Student: A tyrosine on one of the target's strands lies right under the binder's second helix. The target is an SCP1.201-like deaminase from Pseudonocardiaceae, possibly just one domain of it, with this sequence: MHGRWVGPDGTAHAIVSGHDDVLTPRVNNVLREAGCPMLPASTAADVELKLAVLMRDSGIRHAIVVTNNTPCQGPLGCDTLLPVVLPEGYALTVYGPNNYRRTFRGGAEPWWR

The starting minibinder has 74 residues and reads: DNNNDPAIPMLPIDEDKLEEYLRWYKRAIKVLKQLVKENEKDKDDKDFVKALKRAIKDLKAVVKILEKKIKARQ

Backbone model:
């Protein structure tokens, strides 16, 4: 699985799924600080959440990512966790296969409290 | 068609940052168009190219909105 994302510098950057020695622990740490009861999250290696924590840690408030995959669903799915990992005032727009298109705005309360 | 509108983030845009956002979106369009050219001949990337084209279409719509806002403020 792979993606290309565009942020404030106006260039395309590659991102791929799979464990990242920096970003995947950062995703799990953000979730731990939010009180997530089920860690480590398998989705911490996914493109969407790795990009979200990169945005969070770098101060990138808006990005667009085009992927060859659709965000997974569920209690720890990227569709659920993106609004939790992204801070308020941040947004990520995801384009994927089968006409998938969604903007995730940060600042949501997690479902676990 | 599994479309979860809205396609373009409804970010608050400060009136004093309109030109900055316009520059960002125009540059993103150019990059995405180049990615289309690089990937359009690969049959395994057909859905990826379609997604790139949808993003370009959405960004062009935002650019037109921003250009109108900038002209209205002059």

How do they fit together?

Tutor: Every structure and outcome here is computed, and none is an experimental measurement. That tyrosine is the target's Tyr95, part of a surface of strands and loops that also carries Arg4, Val6, Ile64, Val66 and Arg101. The binder covers it with two helices and an N-terminal loop. Each variant is compared with the current lead, initially the starting design.

Student: What does Leu35Phe+Ala51Gly do?

Tutor: Predicted affinity falls sharply. Leu35, in helix 1, rests against target Arg4, and Ala51, in helix 2, against target Tyr95 and Gly96. The variant cannot be placed reliably. The ring may crowd the interface, or glycine may loosen the helix.

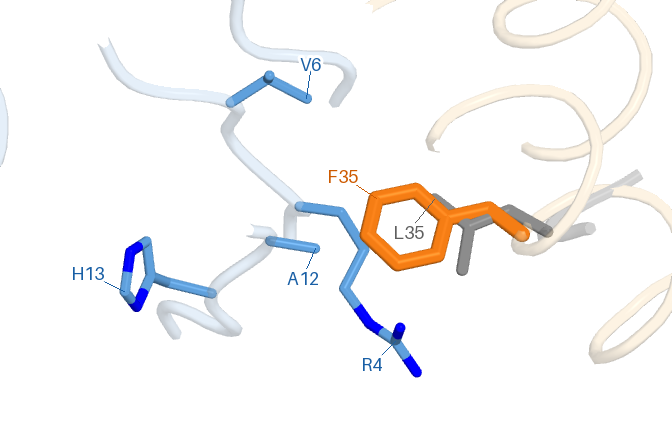
Leu35Phe beside target Arg4, Val6, Ala12 and His13, with the old side chain gray, the new one orange and target residues blue. Only one of the repeated predictions is pictured each time, with dashes for its possible hydrogen bonds; the discussion ignores those that don't recur across predictions.

Student: And Leu32Ser+Arg54Lys?

Tutor: This variant is predicted to bind far worse. Leu32, in helix 1, grazes target Val6 and Val66. Arg54, in helix 2, lies against target Tyr95 and hydrogen-bonds to the Asn99 backbone. No dependable arrangement emerges afterward. Serine gives up hydrophobic bulk and lysine offers fewer hydrogen bonds, so either could be responsible.

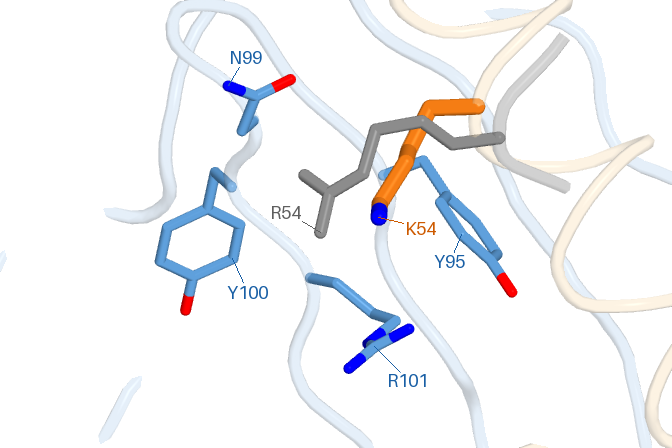
Arg54Lys with target Tyr95, Asn99, Tyr100 and Arg101.

Student: What about Asn2Trp+Pro12Gly, in the N-terminal loop?

Tutor: The pair is predicted to be neutral. Asn2 only brushes target Arg101, and tryptophan finds no lasting partner. Position 12 skims target Arg105 as either proline or glycine. There seems little to lose at these positions.

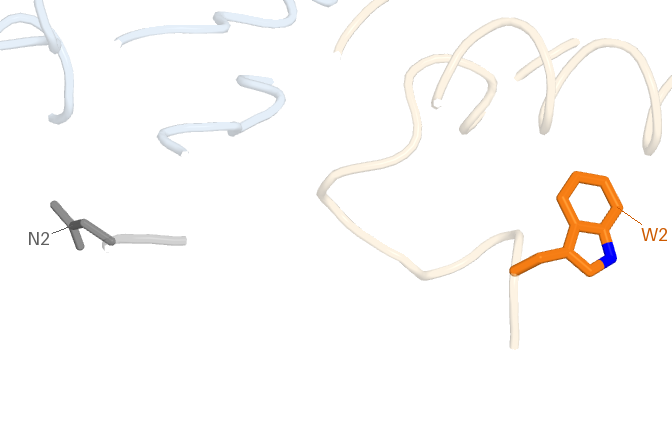
Asn2Trp, with the old binder laid onto the new pose and no target residue close enough to draw.

Student: How does Ala55Leu+Asp58Tyr fare?

Tutor: It is expected to hurt badly. Both helix 2 residues sit against target Tyr95, and Asp58 also hydrogen-bonds to it and forms a salt bridge with target Arg101. The variant's position is uncertain. Added bulk and the lost negative charge are both plausible causes.

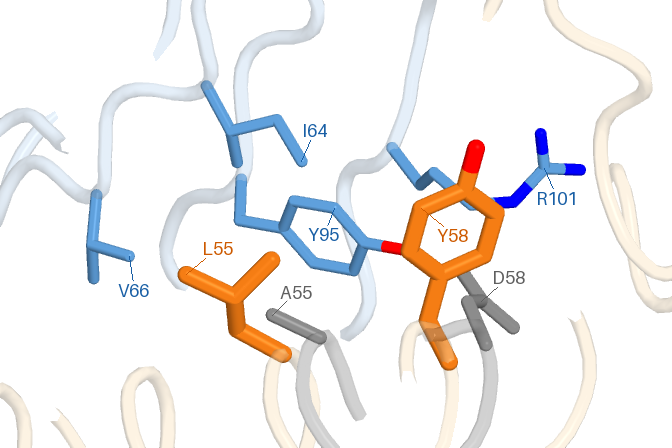
Ala55Leu+Asp58Tyr with target Ile64, Val66, Tyr95 and Arg101.

Student: What comes of Asn2Glu+Leu32Val?

Tutor: Predicted affinity falls. Glu2 makes no persistent contact, while Val32 still brushes target Val6 but no longer reaches Val66. Since position 2 tolerates tryptophan, I suspect the shorter side chain at 32, though this pair cannot settle it.

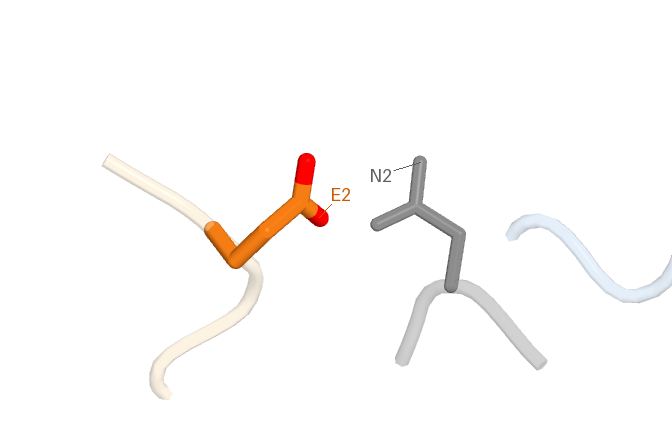
Asn2Glu, with the old binder laid onto the new pose and no target residue within drawing range.

Student: And Ala7Asp+Leu32Gln?

Tutor: That is predicted to be strongly deleterious. Ala7, in the loop, leans on target Arg101 and makes a backbone hydrogen bond to target Thr103. The variant has no trustworthy placement. Every variant so far that replaces Leu32 loses ground, hinting that leucine supports the helices or their fit, but each carries another replacement too.

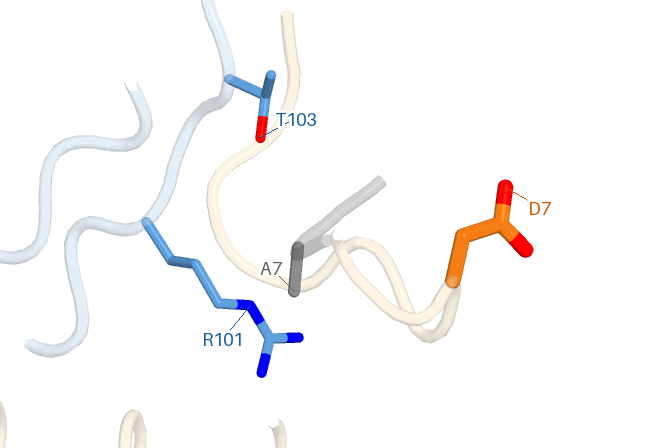
Ala7Asp near target Arg101 and Thr103, with the variant laid onto the earlier design's pose.

Student: What does Asp1Gly do alone?

Tutor: Predicted affinity is essentially unchanged. Neither residue holds on to the target from this end of the chain. The binder's Pro9 gains contact with target Thr93, without evident benefit.

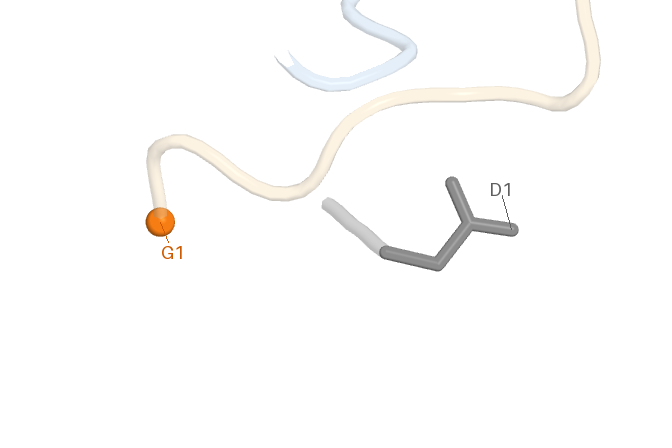
Asp1Gly, with the old binder laid onto the new pose and no target residue near enough to show.

Student: How about Ala28Met, in helix 1?

Tutor: It is expected to make little difference. Alanine just reaches target Val6, whereas methionine settles against Val6 and Ile64. The flexible chain apparently fits, but more contact does not guarantee a gain, so the starting design remains the current lead.

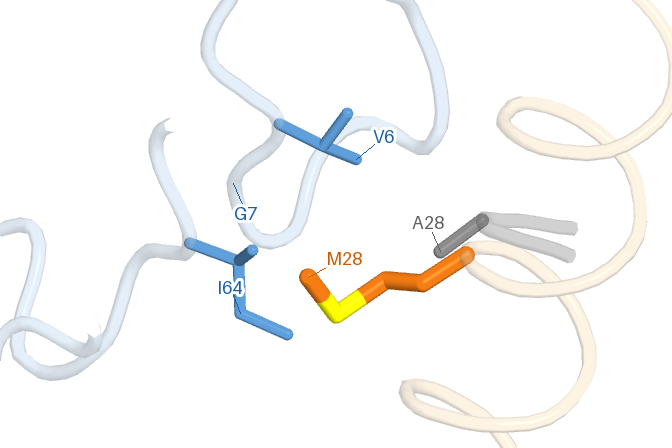
Ala28Met with target Val6, Gly7 and Ile64.

Student: And Val31Leu, a turn further along?

Tutor: The variant is predicted to bind worse. Val31 nestles against target Thr11 and Ala12, and with leucine the binding arrangement becomes uncertain. Both are hydrophobic, so shape is the likely issue: leucine may reach too far.

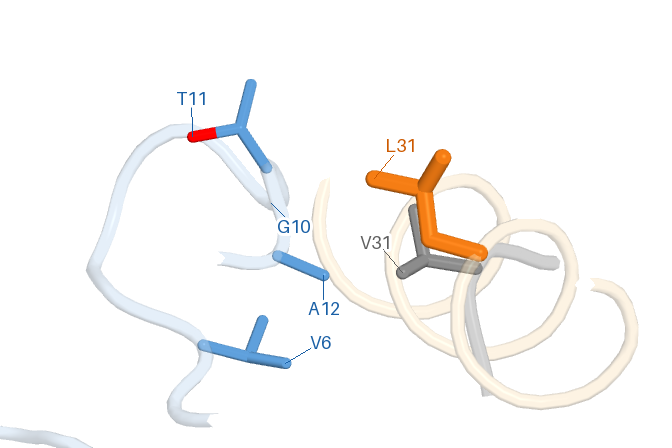
Val31Leu with target Val6, Gly10, Thr11 and Ala12.

Student: What happens with Asp1Ser+Arg54Asn?

Tutor: Predicted affinity rises, and this becomes the current lead. Ser1 stays free of the target. Arg54 contacts target Tyr95 and Asn99 but brings its positive charge close to target Arg101. Neutral Asn54 hydrogen-bonds to Asn99 without that repulsion, and the binder's Pro9 picks up target Ile64. Charge relief is a reasonable explanation, although Arg54Asn is not tested alone.

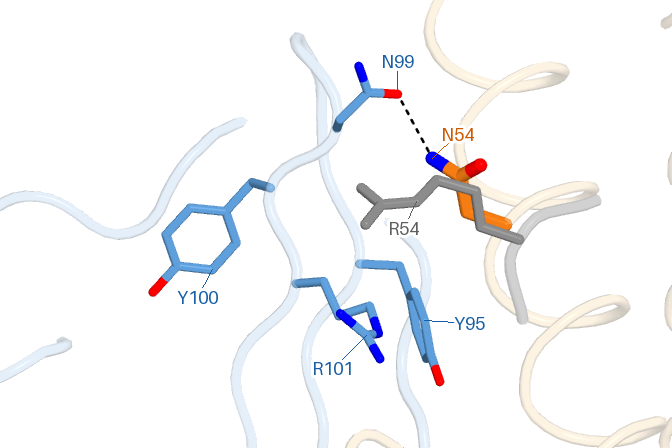
Arg54Asn with target Tyr95, Asn99, Tyr100 and Arg101.

Student: What about Phe48Asp+Ala51Phe, both in helix 2?

Tutor: They are expected to hurt severely. Phe48 spreads across target His2, Arg4, Val66 and Thr67, while Ala51 fits close to target Tyr95 and Gly96. No reliable complex is predicted for the variant. It puts a charge where a ring covers the surface and a ring where space looks tight, and either might be enough.

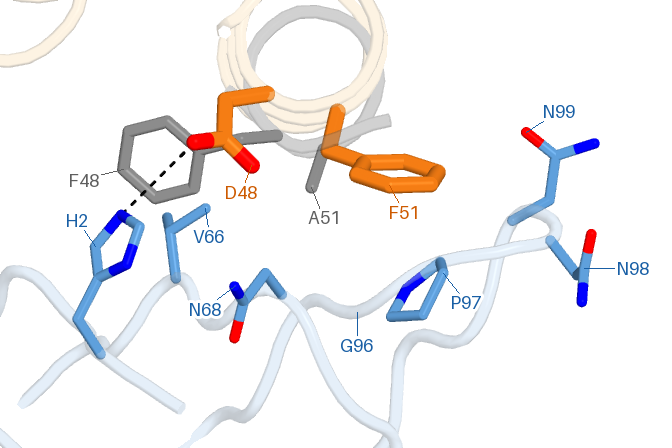
Phe48Asp+Ala51Phe with target His2, Val66, Asn68, Gly96, Pro97, Asn98 and Asn99.

Student: And Trp24Phe, in helix 1?

Tutor: This one is predicted to bind better and is carried forward. Tryptophan contacts target Val6, Gly7, Pro8, Gly10 and His62, with a hydrogen bond to the Gly7 backbone. Phenylalanine gives up that bond and Gly10 but reaches target Ile64, so the smaller ring may sit better on this hydrophobic patch. The binder's loop also adjusts: Met10 gains target Ile64 and Thr93, Pro9 trades Ile64 for Arg101, and Leu11 leaves His62.

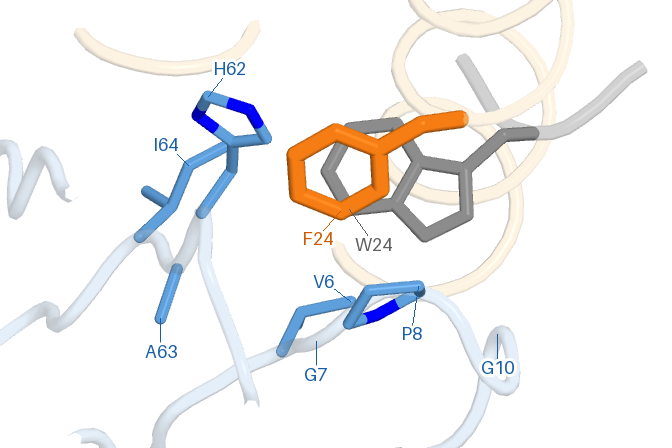
Trp24Phe with target Val6, Gly7, Pro8, Gly10, His62, Ala63 and Ile64.

Student: What does Glu38Gln+Ala51Pro do?

Tutor: Predicted affinity drops steeply. Glu38, in helix 1, lightly touches target Arg4, and glutamine loses both the charge and the contact. Pro51 still meets target Tyr95 and Gly96, but proline lacks the backbone hydrogen a helix needs and may distort it. The binder's Pro9 and Met10 also lose contacts. The blame cannot be divided between the replacements.

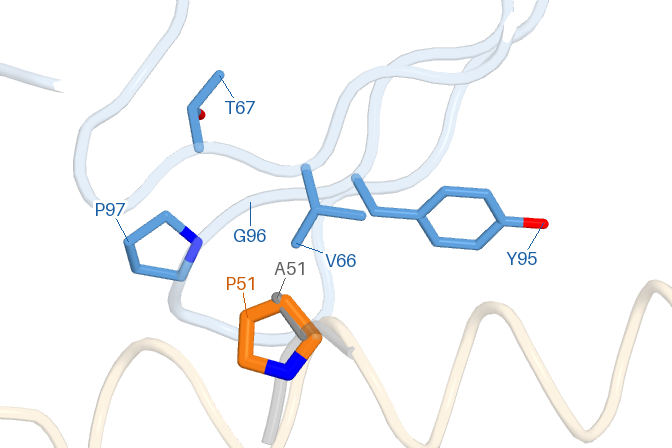
Ala51Pro with target Val66, Thr67, Tyr95, Gly96 and Pro97.

Student: How does Ala28Val turn out?

Tutor: It is predicted to be deleterious. Alanine skims target Val6 and Ile64, whereas valine presses on Val6 and Gly10. The whole binder shifts, and its Pro9 and Met10 lose contacts. Methionine is tolerated here in the starting design, so valine's branching next to the backbone is a likelier problem than size alone.

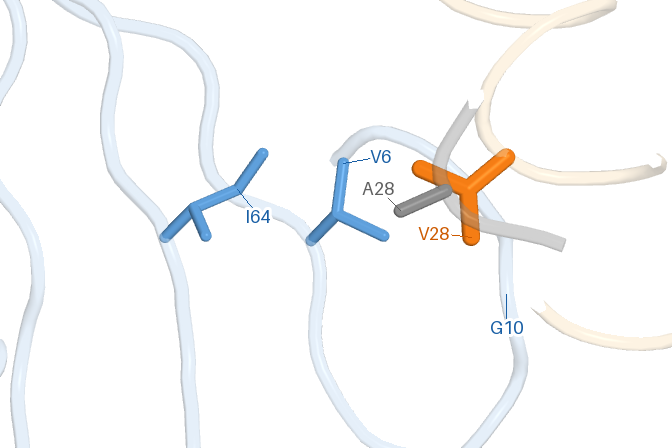
Ala28Val with target Val6, Gly10 and Ile64.

Student: And Ala55Asp?

Tutor: The variant is predicted to bind much worse. Alanine's methyl group rests on target Tyr95, and with aspartate the placement becomes unreliable. Burying a larger, charged group there is probably costly. Together with the earlier variant containing Leu55, this suggests a snug, nonpolar spot.

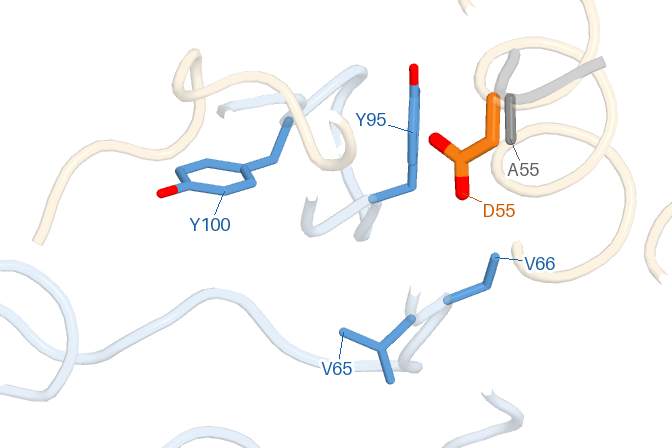
Ala55Asp near target Val65, Val66, Tyr95 and Tyr100, with the variant laid onto the earlier design's pose.

Student: What about Asp14Lys+Asn39Tyr?

Tutor: The pair is expected to help, and both replacements enter the current lead. Loop position 14 has no stable target contact before or after. Asn39, in helix 1, has none either, but tyrosine lies against target Arg4 and hydrogen-bonds to it. Aromatic rings pair well with arginine, making Tyr39 the more obvious contributor, though it is not isolated. The loop rearranges too, with Pro9 gaining target Thr93 and Arg102, and Met10 taking over Leu11's backbone bond to target Arg105.

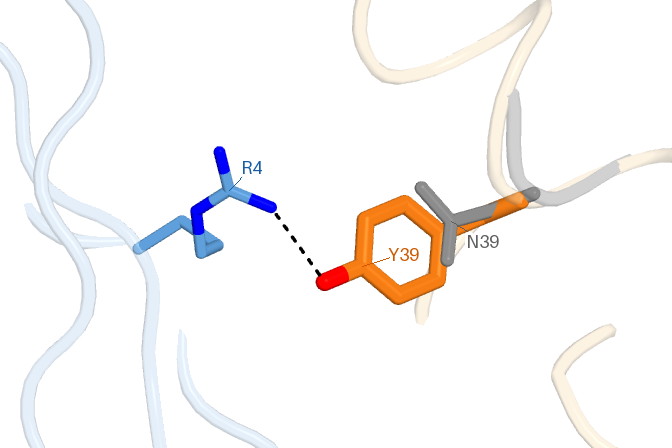
Asn39Tyr with target Arg4.

Student: And Pro9Ala, in the loop?

Tutor: Predicted affinity falls. Proline lies against target Thr93, Arg101 and Arg102, and its backbone hydrogen-bonds to target Thr103. Alanine instead touches Thr103 and bonds to target Arg105, while the binder's Ala7 and Met10 lose their backbone bonds. The rigid ring probably keeps the loop aligned with the target's strand.

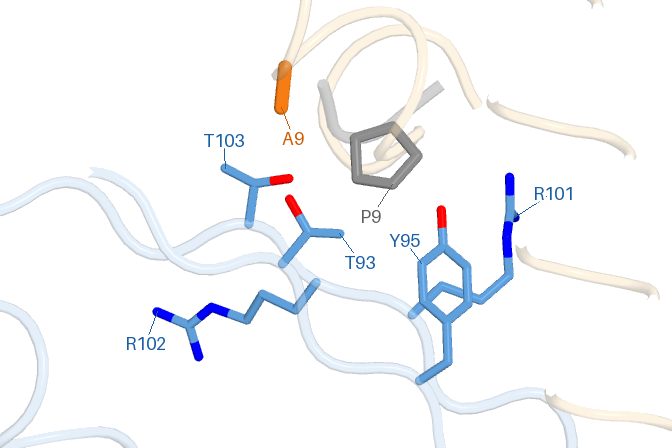
Pro9Ala with target Thr93, Tyr95, Arg101, Arg102 and Thr103.

Student: Which design is best overall?

Tutor: The one carrying Asp1Ser+Asp14Lys+Trp24Phe+Asn39Tyr+Arg54Asn. It is predicted to bind far better than the start, with a confidently modelled interface. Its sequence is: SNNNDPAIPMLPIKEDKLEEYLRFYKRAIKVLKQLVKEYEKDKDDKDFVKALKNAIKDLKAVVKILEKKIKARQ

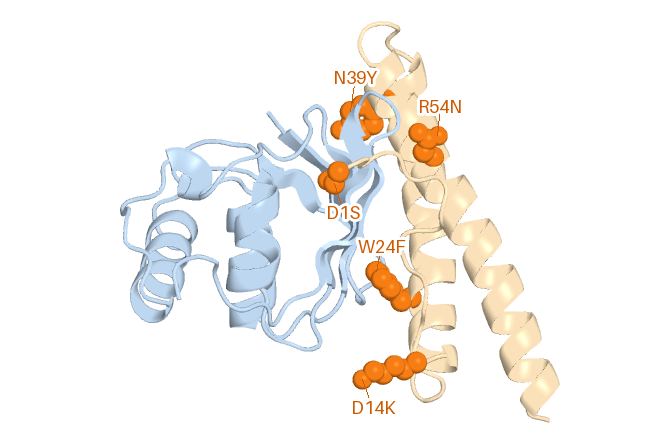
The final complex, with the target pale blue, the binder pale orange and side chains that differ from the start as orange spheres.

Student: So what does this target want from a binder?

Tutor: The predictions favor closely fitted hydrophobic side chains with polar partners around them. On helix 1, that means phenylalanine at 24 over target Val6 and Ile64, valine at 31 against target Thr11 and Ala12, and alanine at 28, where methionine is also tolerated. Around target Arg4 sit the binder's Leu35, Tyr39, Phe48 and Glu38, the last forming a salt bridge.

On helix 2, the predictions favor alanines at 51 and 55 against target Tyr95, neutral asparagine at 54 bonding to target Asn99, and aspartate at 58 engaging target Tyr95 and Arg101. The binder's Leu52 and Leu59 cover target Val66 and Ile64. In the loop, proline at 9 accompanies backbone bonds along target Arg101 to Arg105, while the extreme N-terminus seems to matter little.

Single replacements argue against valine at 28, leucine at 31, aspartate at 55 and alanine at 9. Paired ones argue more tentatively against replacing Leu32, Phe48, Ala51 or Asp58, and against a positive charge at 54 beside the target's Arg101.